Side-chain replacements in a minibinder against a tetratricopeptide repeat protein

The surface our binder covers is a largely helical face of a tetratricopeptide repeat protein, where nonpolar side chains lie among acidic and basic ones. The binder is a helical chain of 68 residues. All structures and binding outcomes here are computed, not measured.

Target sequence: MGTLVNNYVFKALENYPYDLEEVMEALNYALSYDDKNTMALTLMGRVYAEKLYKYEEAISYFKQALAENINAFEIYIPYIKVLLWNEDYKEAEEFINFGLTVKGSDKALLYVKKAILYEQLKNYKKALTFIKLAKEHTYNSEFMESIDEEKTRIKGKMPKKKNAKSSKNDKKRKKKKK

Starting binder: MLRAILKSFDISVDDLASFSSKEQRILFEFFKSMVENPELIRFADRLLDSIDEEGFDVREFVRRFLPQ

In silico complex, binder last:
Amino acid sequence: MGTLVNNYVFKALENYPYDLEEVMEALNYALSYDDKNTMALTLMGRVYAEKLYKYEEAISYFKQALAENINAFEIYIPYIKVLLWNEDYKEAEEFINFGLTVKGSDKALLYVKKAILYEQLKNYKKALTFIKLAKEHTYNSEFMESIDEEKTRIKGKMPKKKNAKSSKNDKKRKKKKK
Amino acid sequence: MLRAILKSFDISVDDLASFSSKEQRILFEFFKSMVENPELIRFADRLLDSIDEEGFDVREFVRRFLPQ
Repeated sequence: MGTLVNNYVFKALENYPYDLEEVMEALNYALSYDDKNTMALTLMGRVYAEKLYKYEEAISYFKQALAENINAFEIYIPYIKVLLWNEDYKEAEEFINFGLTVKGSDKALLYVKKAILYEQLKNYKKALTFIKLAKEHTYNSEFMESIDEEKTRIKGKMPKKKNAKSSKNDKKRKKKKK
Repeated sequence: MLRAILKSFDISVDDLASFSSKEQRILFEFFKSMVENPELIRFADRLLDSIDEEGFDVREFVRRFLPQ
């Protein structure tokens, strides 16, 4: 990993996310000199996931980055996000569970990601269980507030028993009039 | 915390100190974009605010805020 590789990575970072042609060109040059450069692999994964919406390609780049440093928690986050965007829920849960075993990982954040996973599966009760676990793993008040915002958002998606019955009855009455 | 992020991307404190202040800013903006923990975001913001101050020394900043 030489000065030339660093220059291409910095060029890519400087142009991200607005000049994607420059970003991709610089990243390709960086990877031609060091095909295991973790920053370049990670940024390539982010370009594909966040800007090109090519989730399978993004997943491949994140896997390559993690193969070079499996304990790099900062790569876990975009990798989990793209897995959830790609609706790879089994793989996302398996990786979150692995991350929870890693020494020094942010357990609270991983539990938030697990809550989001179950929210996307529409298992809101289980999602709220993981929200509670997330809060138990942080003492930072700002992070607790962020977690409470997620709690409120998820609870707002839950059907209320009384409202669900009322909506169901309205549909039945409409069907009868047809 | 900072040391964990540097380790994640195989960057030493010596490497960091060898970068220009422009390169350091670009790198820490990238690190900030990678984290979702508000504690880490706030730390990154403080570092970014400090980079262009007269006499800024990234080694001293790391030692002062992250003795471990």

Each design is built from, and compared with, the best one so far, called the parent. Replacements are always in the binder.

1. Q: Is the design with Ile26Val, Leu27Met and Glu39Arg a stronger binder than the parent? A: No, it is predicted to be weaker. In helix 3, Ile26 rests against target Phe10, Leu13 and Glu14, while the shorter valine keeps only Leu13. Met27 retains target Met39 and adds Phe10, but Arg39 in helix 4 loosens the contact with target Asn140. Lost packing may outweigh the gain.

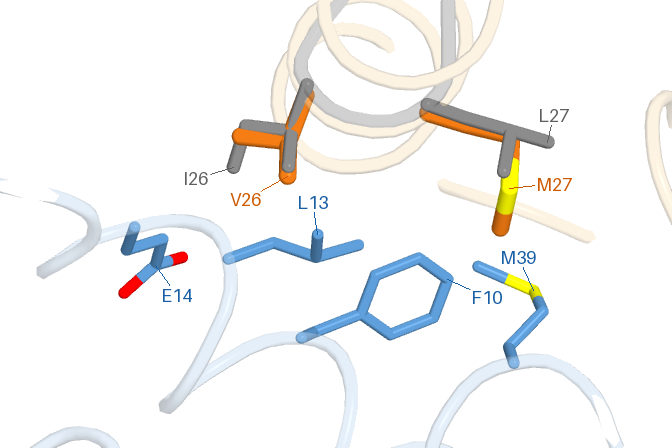
Ile26Val and Leu27Met beside target Phe10, Leu13, Glu14 and Met39, with old side chains gray, new ones orange and target residues blue. In every panel, a dashed line is a polar contact in that particular model; the text counts only contacts that most of the models share.

2. Q: Does Asn37Ala reduce affinity? A: Yes, modelled affinity falls. This loop asparagine hydrogen-bonds to target Asp106 and leans on Phe143. Alanine's methyl group does neither, which probably explains the loss.

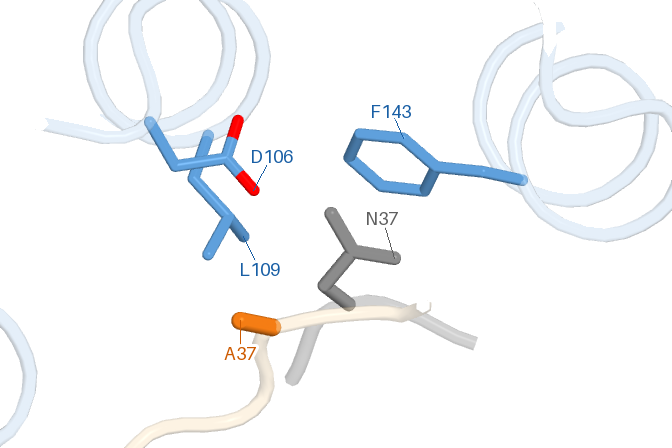
Asn37Ala with target Asp106, Leu109 and Phe143.

3. Q: Which binds more tightly, the Asp15Glu design or the parent? A: The new design, by prediction, so it becomes the parent. Asp15 in helix 2 has no lasting contact with the target. Glutamate, one carbon longer, just reaches target Asn6, which binder Phe19 now also meets. Extra reach may help, though such light contacts are a thin explanation.

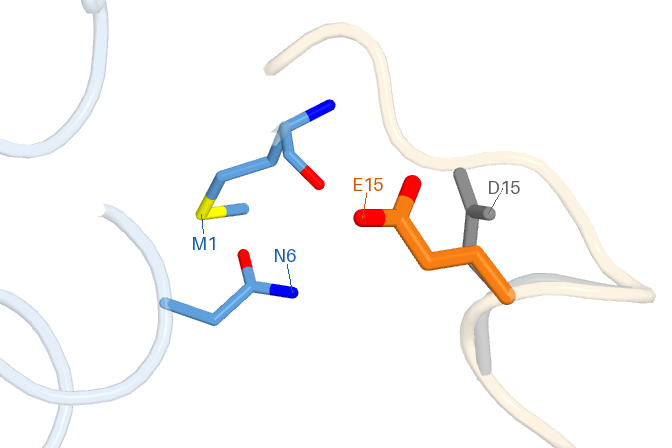
Asp15Glu with target Met1 and Asn6.

4. Q: Imagine the parent with Asp10Asn, Phe19Tyr and Lys32Arg. How does its affinity compare? A: Computed affinity is roughly unchanged, and the parent stays. Positions 10 and 32 have no settled target partner before or after. At loop position 19, tyrosine loses target Asn6 but keeps an aromatic ring against Phe10.

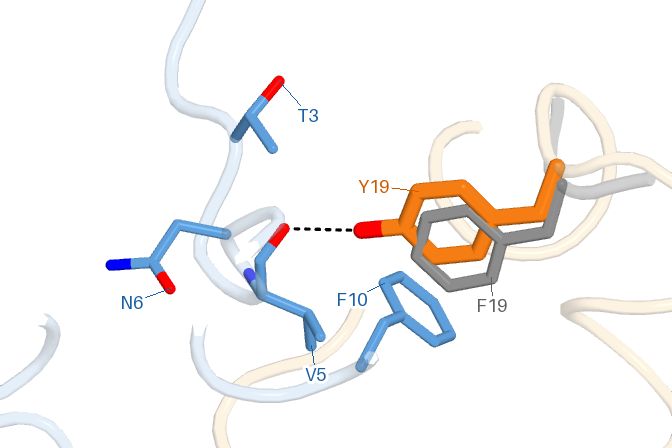
Phe19Tyr with target Thr3, Val5, Asn6 and Phe10.

5. Q: With Ser33Leu, does the binder hold on more firmly? A: No, far less firmly in the model. Ser33 in helix 3 hydrogen-bonds to target Arg46. Leucine, lacking a hydroxyl, bonds to it through the backbone and meets target Tyr16, while three contacts from binder helix 1 disappear. The added bulk may shift how the binder sits.

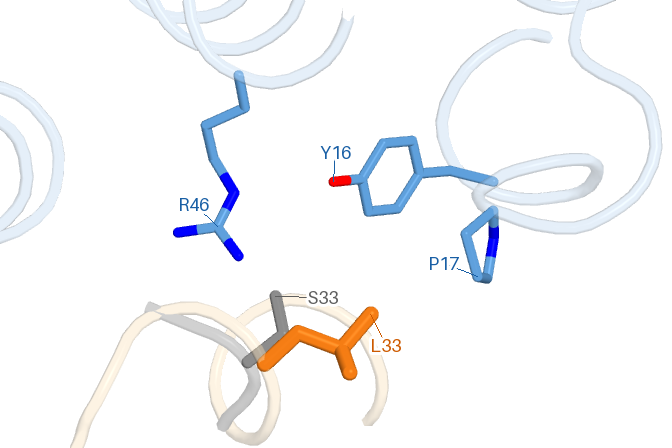
Ser33Leu with target Tyr16, Pro17 and Arg46.

6. Q: Should we consider Ala4Lys, Phe9Leu and Ser12Thr a downgrade? A: Yes, a predicted downgrade. Phe9 in helix 1 nestles among target Thr38, Met39, Thr42, Glu74 and Ile75, whereas leucine keeps only Met39. Lys4 merely brushes the target and Thr12 makes no stable contact. The missing ring is a suspect, but three simultaneous replacements cannot establish that.

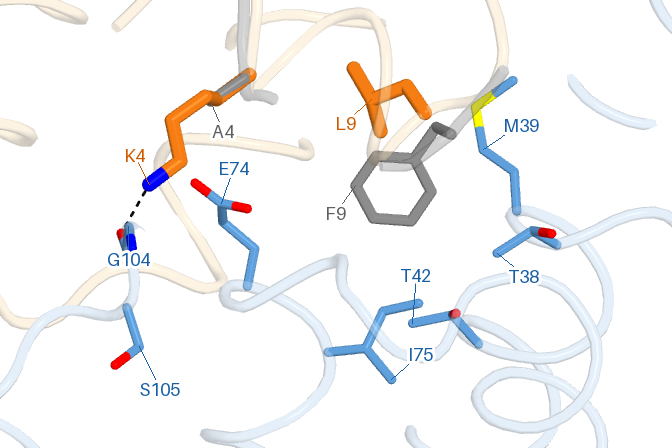
Phe9Leu and Ala4Lys with target Thr38, Met39, Thr42, Glu74, Ile75, Gly104 and Ser105.

7. Q: Do Leu27Ala, Glu36Gln and Glu39Lys make a stronger binder? A: No, it is predicted to be far weaker. The model cannot place it reliably, so its contacts are unknown. In the parent, Leu27 meets target Met39, loop residue Glu36 forms salt bridges with target Lys81 and Lys113, and Glu39 meets target Asn140. Neutral glutamine cannot make those bridges, which is one plausible cost.

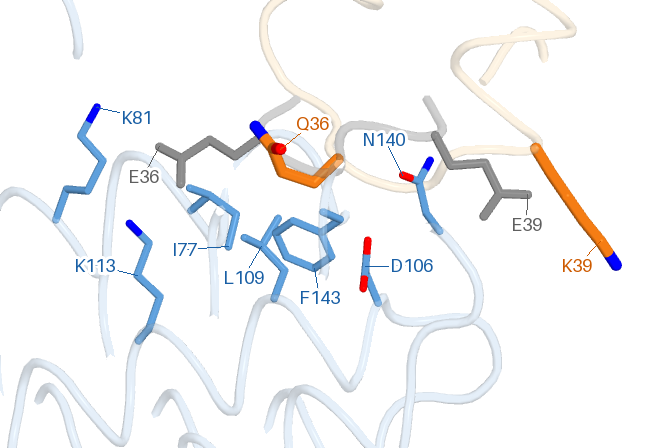
Glu36Gln and Glu39Lys with target residues including Lys81, Lys113 and Asn140.

8. Q: Does Phe9Leu alone reduce affinity? A: Yes, predicted affinity drops sharply. Leucine gives up the ring's broad packing and only grazes target Glu74, while binder Ile5 and Met34 each lose a contact. The ring seems to anchor this region. Why the loss is milder in design 6 is unclear.

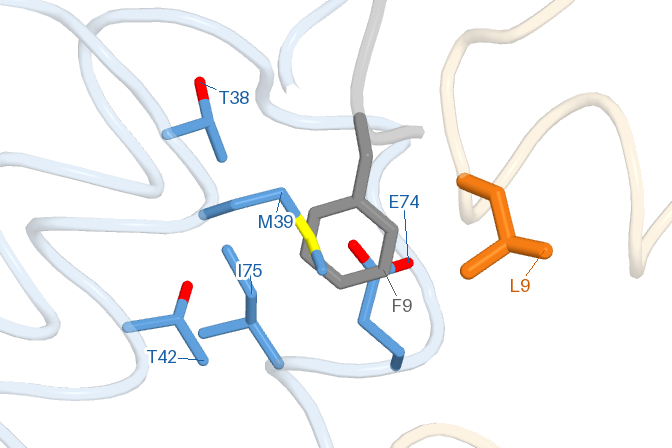
Phe9Leu with target Thr38, Met39, Thr42, Glu74 and Ile75.

9. Q: Which binds more tightly, the Phe30Met design or the parent? A: The parent, by a wide computed margin. Methionine in helix 3 keeps target Leu13 and Met39 and even adds Leu43, yet binder Phe9, Ile26 and Met34 each lose a contact. A rigid ring may brace its neighbours better than a flexible chain does.

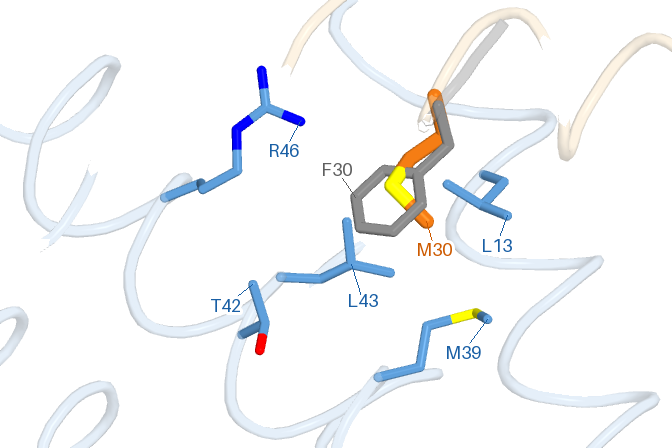
Phe30Met with target Leu13, Met39, Thr42, Leu43 and Arg46.

10. Q: Imagine adding Lys7His, Ser8Ile and Ser33Trp. How does affinity compare? A: It is expected to be much lower, and no trustworthy bound arrangement emerges. In the parent, the Lys7 backbone hydrogen-bonds to target Asn69, Ser8 to target Glu74, and Ser33 to target Arg46. Trading both serines for bulky residues removes their hydroxyls and may crowd the interface.

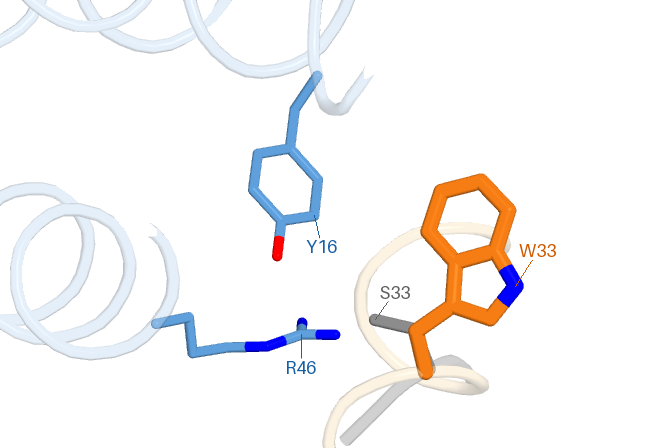
Ser33Trp with target Tyr16 and Arg46, the variant laid onto the parent's pose.

11. Q: Do Ile5Tyr, Asn37Asp and Arg42His give a firmer hold? A: No, the modelled hold is far looser. Tyr5 keeps its place against target Glu74. Asp37, however, puts a negative charge beside target Asp106, where asparagine offers a hydrogen bond, and His42 in helix 4 trades a salt bridge with target Glu142 for a hydrogen bond and packing. Both charge changes may contribute.

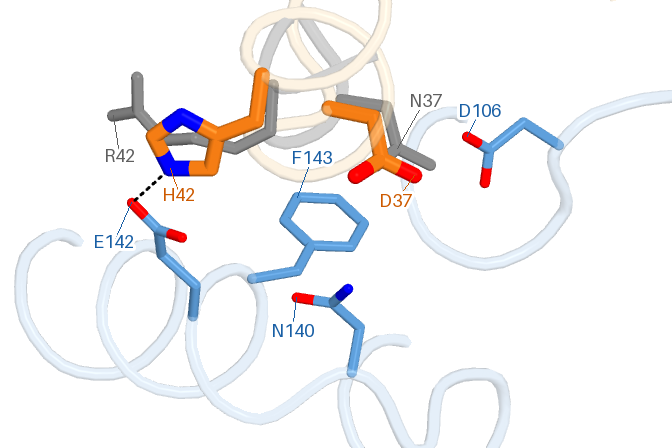
Asn37Asp and Arg42His with target Asp106, Asn140, Glu142 and Phe143.

12. Q: Should Ser33Asp count as a downgrade? A: Yes, by prediction. Serine's hydrogen bond to target Arg46 becomes a salt bridge, while binder Phe9 loses target Glu74. The contacts do not clearly explain the result; perhaps stripping water from the carboxylate costs more than the bridge repays.

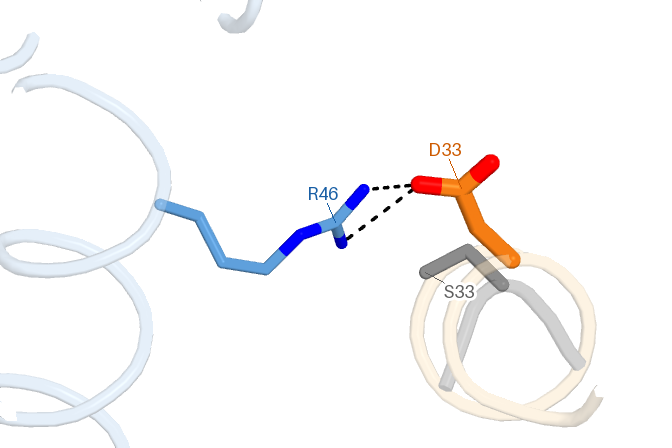
Ser33Asp with target Arg46.

13. Q: Is the design with only Ile26Val stronger than the parent? A: No, it is computed to be weaker. Valine keeps target Leu13 and Glu14 but falls short of Phe10. Even one methyl group seems to matter on this patch.

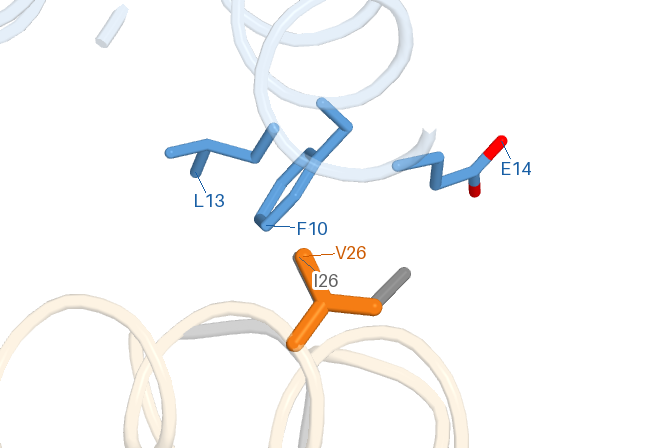
Ile26Val with target Phe10, Leu13 and Glu14.

14. Q: Do Ile26Leu, Asn37Lys and Leu40Met reduce affinity? A: No, predicted affinity rises, and all three pass into the new parent. Leu26 preserves isoleucine's contacts, including target Phe10. Lys37 turns the hydrogen bond with target Asp106 into a salt bridge and lies along Leu109 and Phe143. Position 40 stays off the interface. The charge pairing is an attractive explanation, but it is never tested alone.

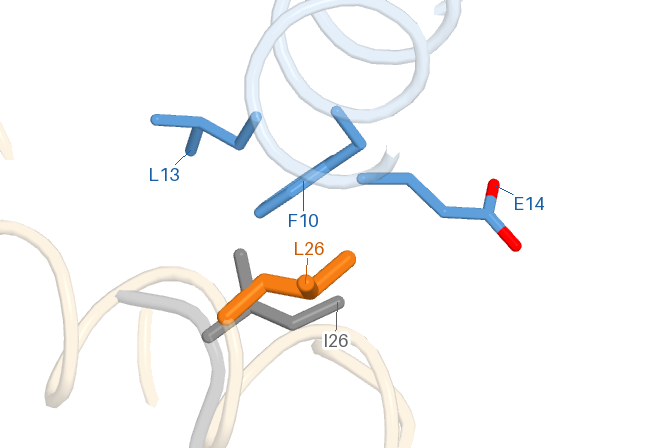
Ile26Leu with target Phe10, Leu13 and Glu14.

15. Q: Which binds more tightly, the parent or the design with Phe9Val, Lys37Tyr and Arg42Glu? A: The parent is predicted to, by far. Val9 only skims the target where the ring packs broadly. Tyr37 gains a hydrogen bond to the backbone of target Phe73 but forfeits the Asp106 salt bridge, and Glu42 reverses the charge that pairs with target Glu142. Any of these could hurt.

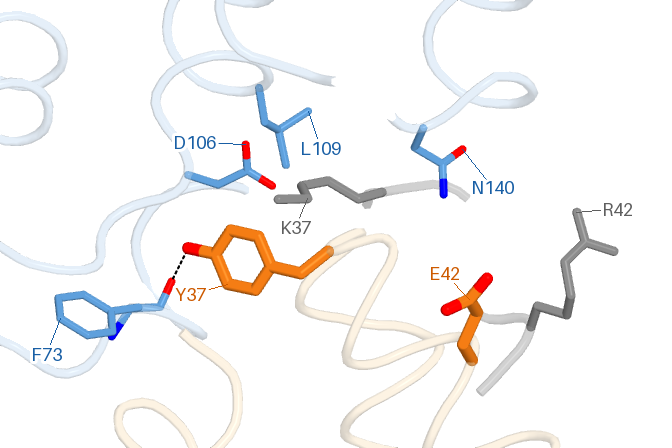
Lys37Tyr and Arg42Glu with target Phe73, Asp106, Leu109 and Asn140, the parent laid onto the new pose.

16. Q: Picture the parent with Phe9Leu, Phe19Tyr and Ser33Asp. How does affinity compare? A: It is much lower in the model. Tyr19 adds a hydrogen bond to the backbone of target Val5 and Asp33 pairs with target Arg46, but Leu9 retains only target Met39. Phe9Leu and Ser33Asp each hurt alone on the previous parent, and the new bond apparently cannot compensate.

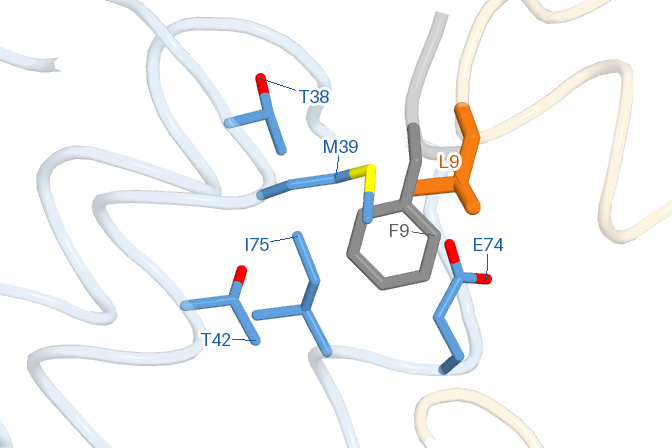
Phe9Leu near target Thr38, Met39, Thr42, Glu74 and Ile75.

17. Q: With only Phe9Leu, does the current parent hold on more firmly? A: No, its predicted grip is far weaker. Leucine keeps target Met39 but loses Thr38, Thr42 and Ile75, and binder Met34 slips from target Thr42 and Arg46. The ring appears to matter in both parents.

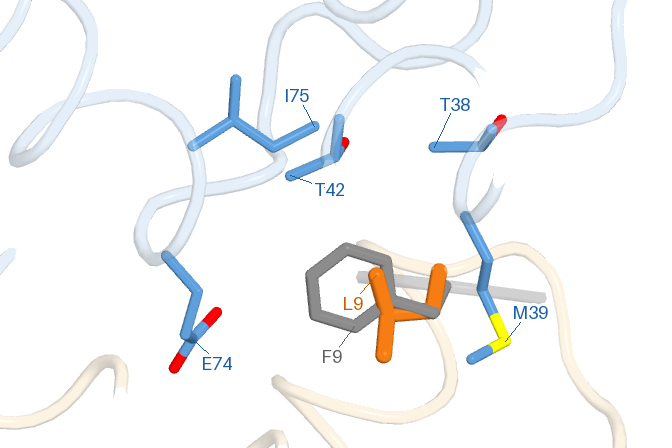
Phe9Leu beside target Thr38, Met39, Thr42, Glu74 and Ile75.

18. Q: Is Phe9Gln a downgrade? A: Yes, a large predicted one. Glutamine hydrogen-bonds to target Glu74 and the Met39 backbone, but its packing shrinks to Met39 alone. Polar bonds seem a poor substitute for a broad nonpolar ring here.

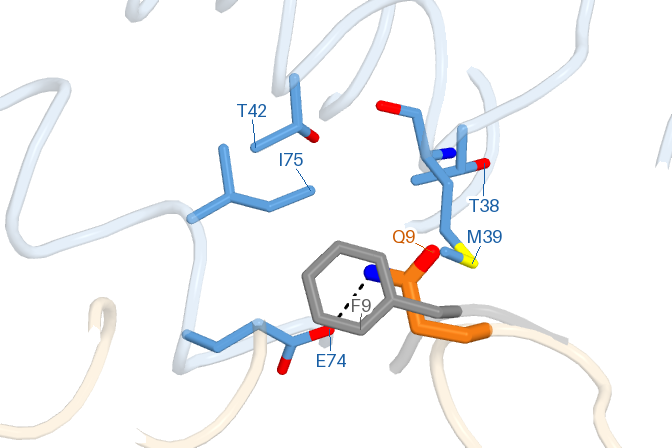
Phe9Gln with target Thr38, Met39, Thr42, Glu74 and Ile75.

The best overall is design 14, carrying Asp15Glu, Ile26Leu, Asn37Lys and Leu40Met. It is predicted to bind far better than the start, with a confidently modelled interface in which Glu15 hydrogen-bonds to target Asn6.

Final binder: MLRAILKSFDISVDELASFSSKEQRLLFEFFKSMVEKPEMIRFADRLLDSIDEEGFDVREFVRRFLPQ

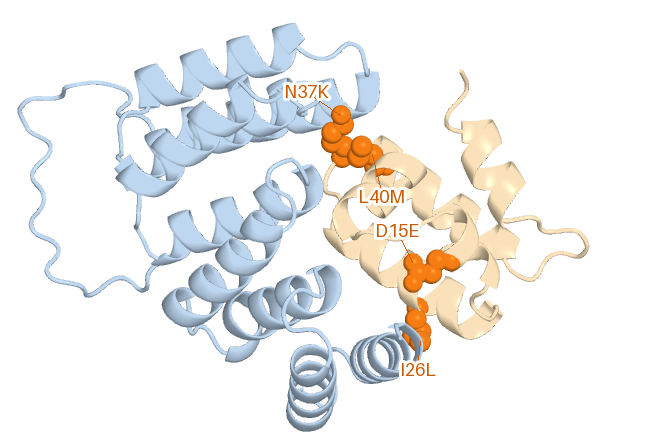
The final complex, with the target pale blue, the binder pale orange and side chains that differ from the start as orange spheres.

What, then, does this target want? The predictions favor phenylalanine at binder positions 9 and 30, around target Met39, and leucine or isoleucine at 26, long enough to reach target Phe10. They favor small, neutral serine at 33 facing target Arg46, glutamate at 15, and a lysine or asparagine at 37 to bond with target Asp106. The best design also keeps the packing of Met34 and the salt bridges from Glu36 to target Lys81 and Lys113 and from Arg42 to target Glu142, though none of these is tested alone. The predictions argue against removing either ring, shortening 26 or 37, adding bulk or negative charge at 33 and, less certainly, placing acids at 37 or 42.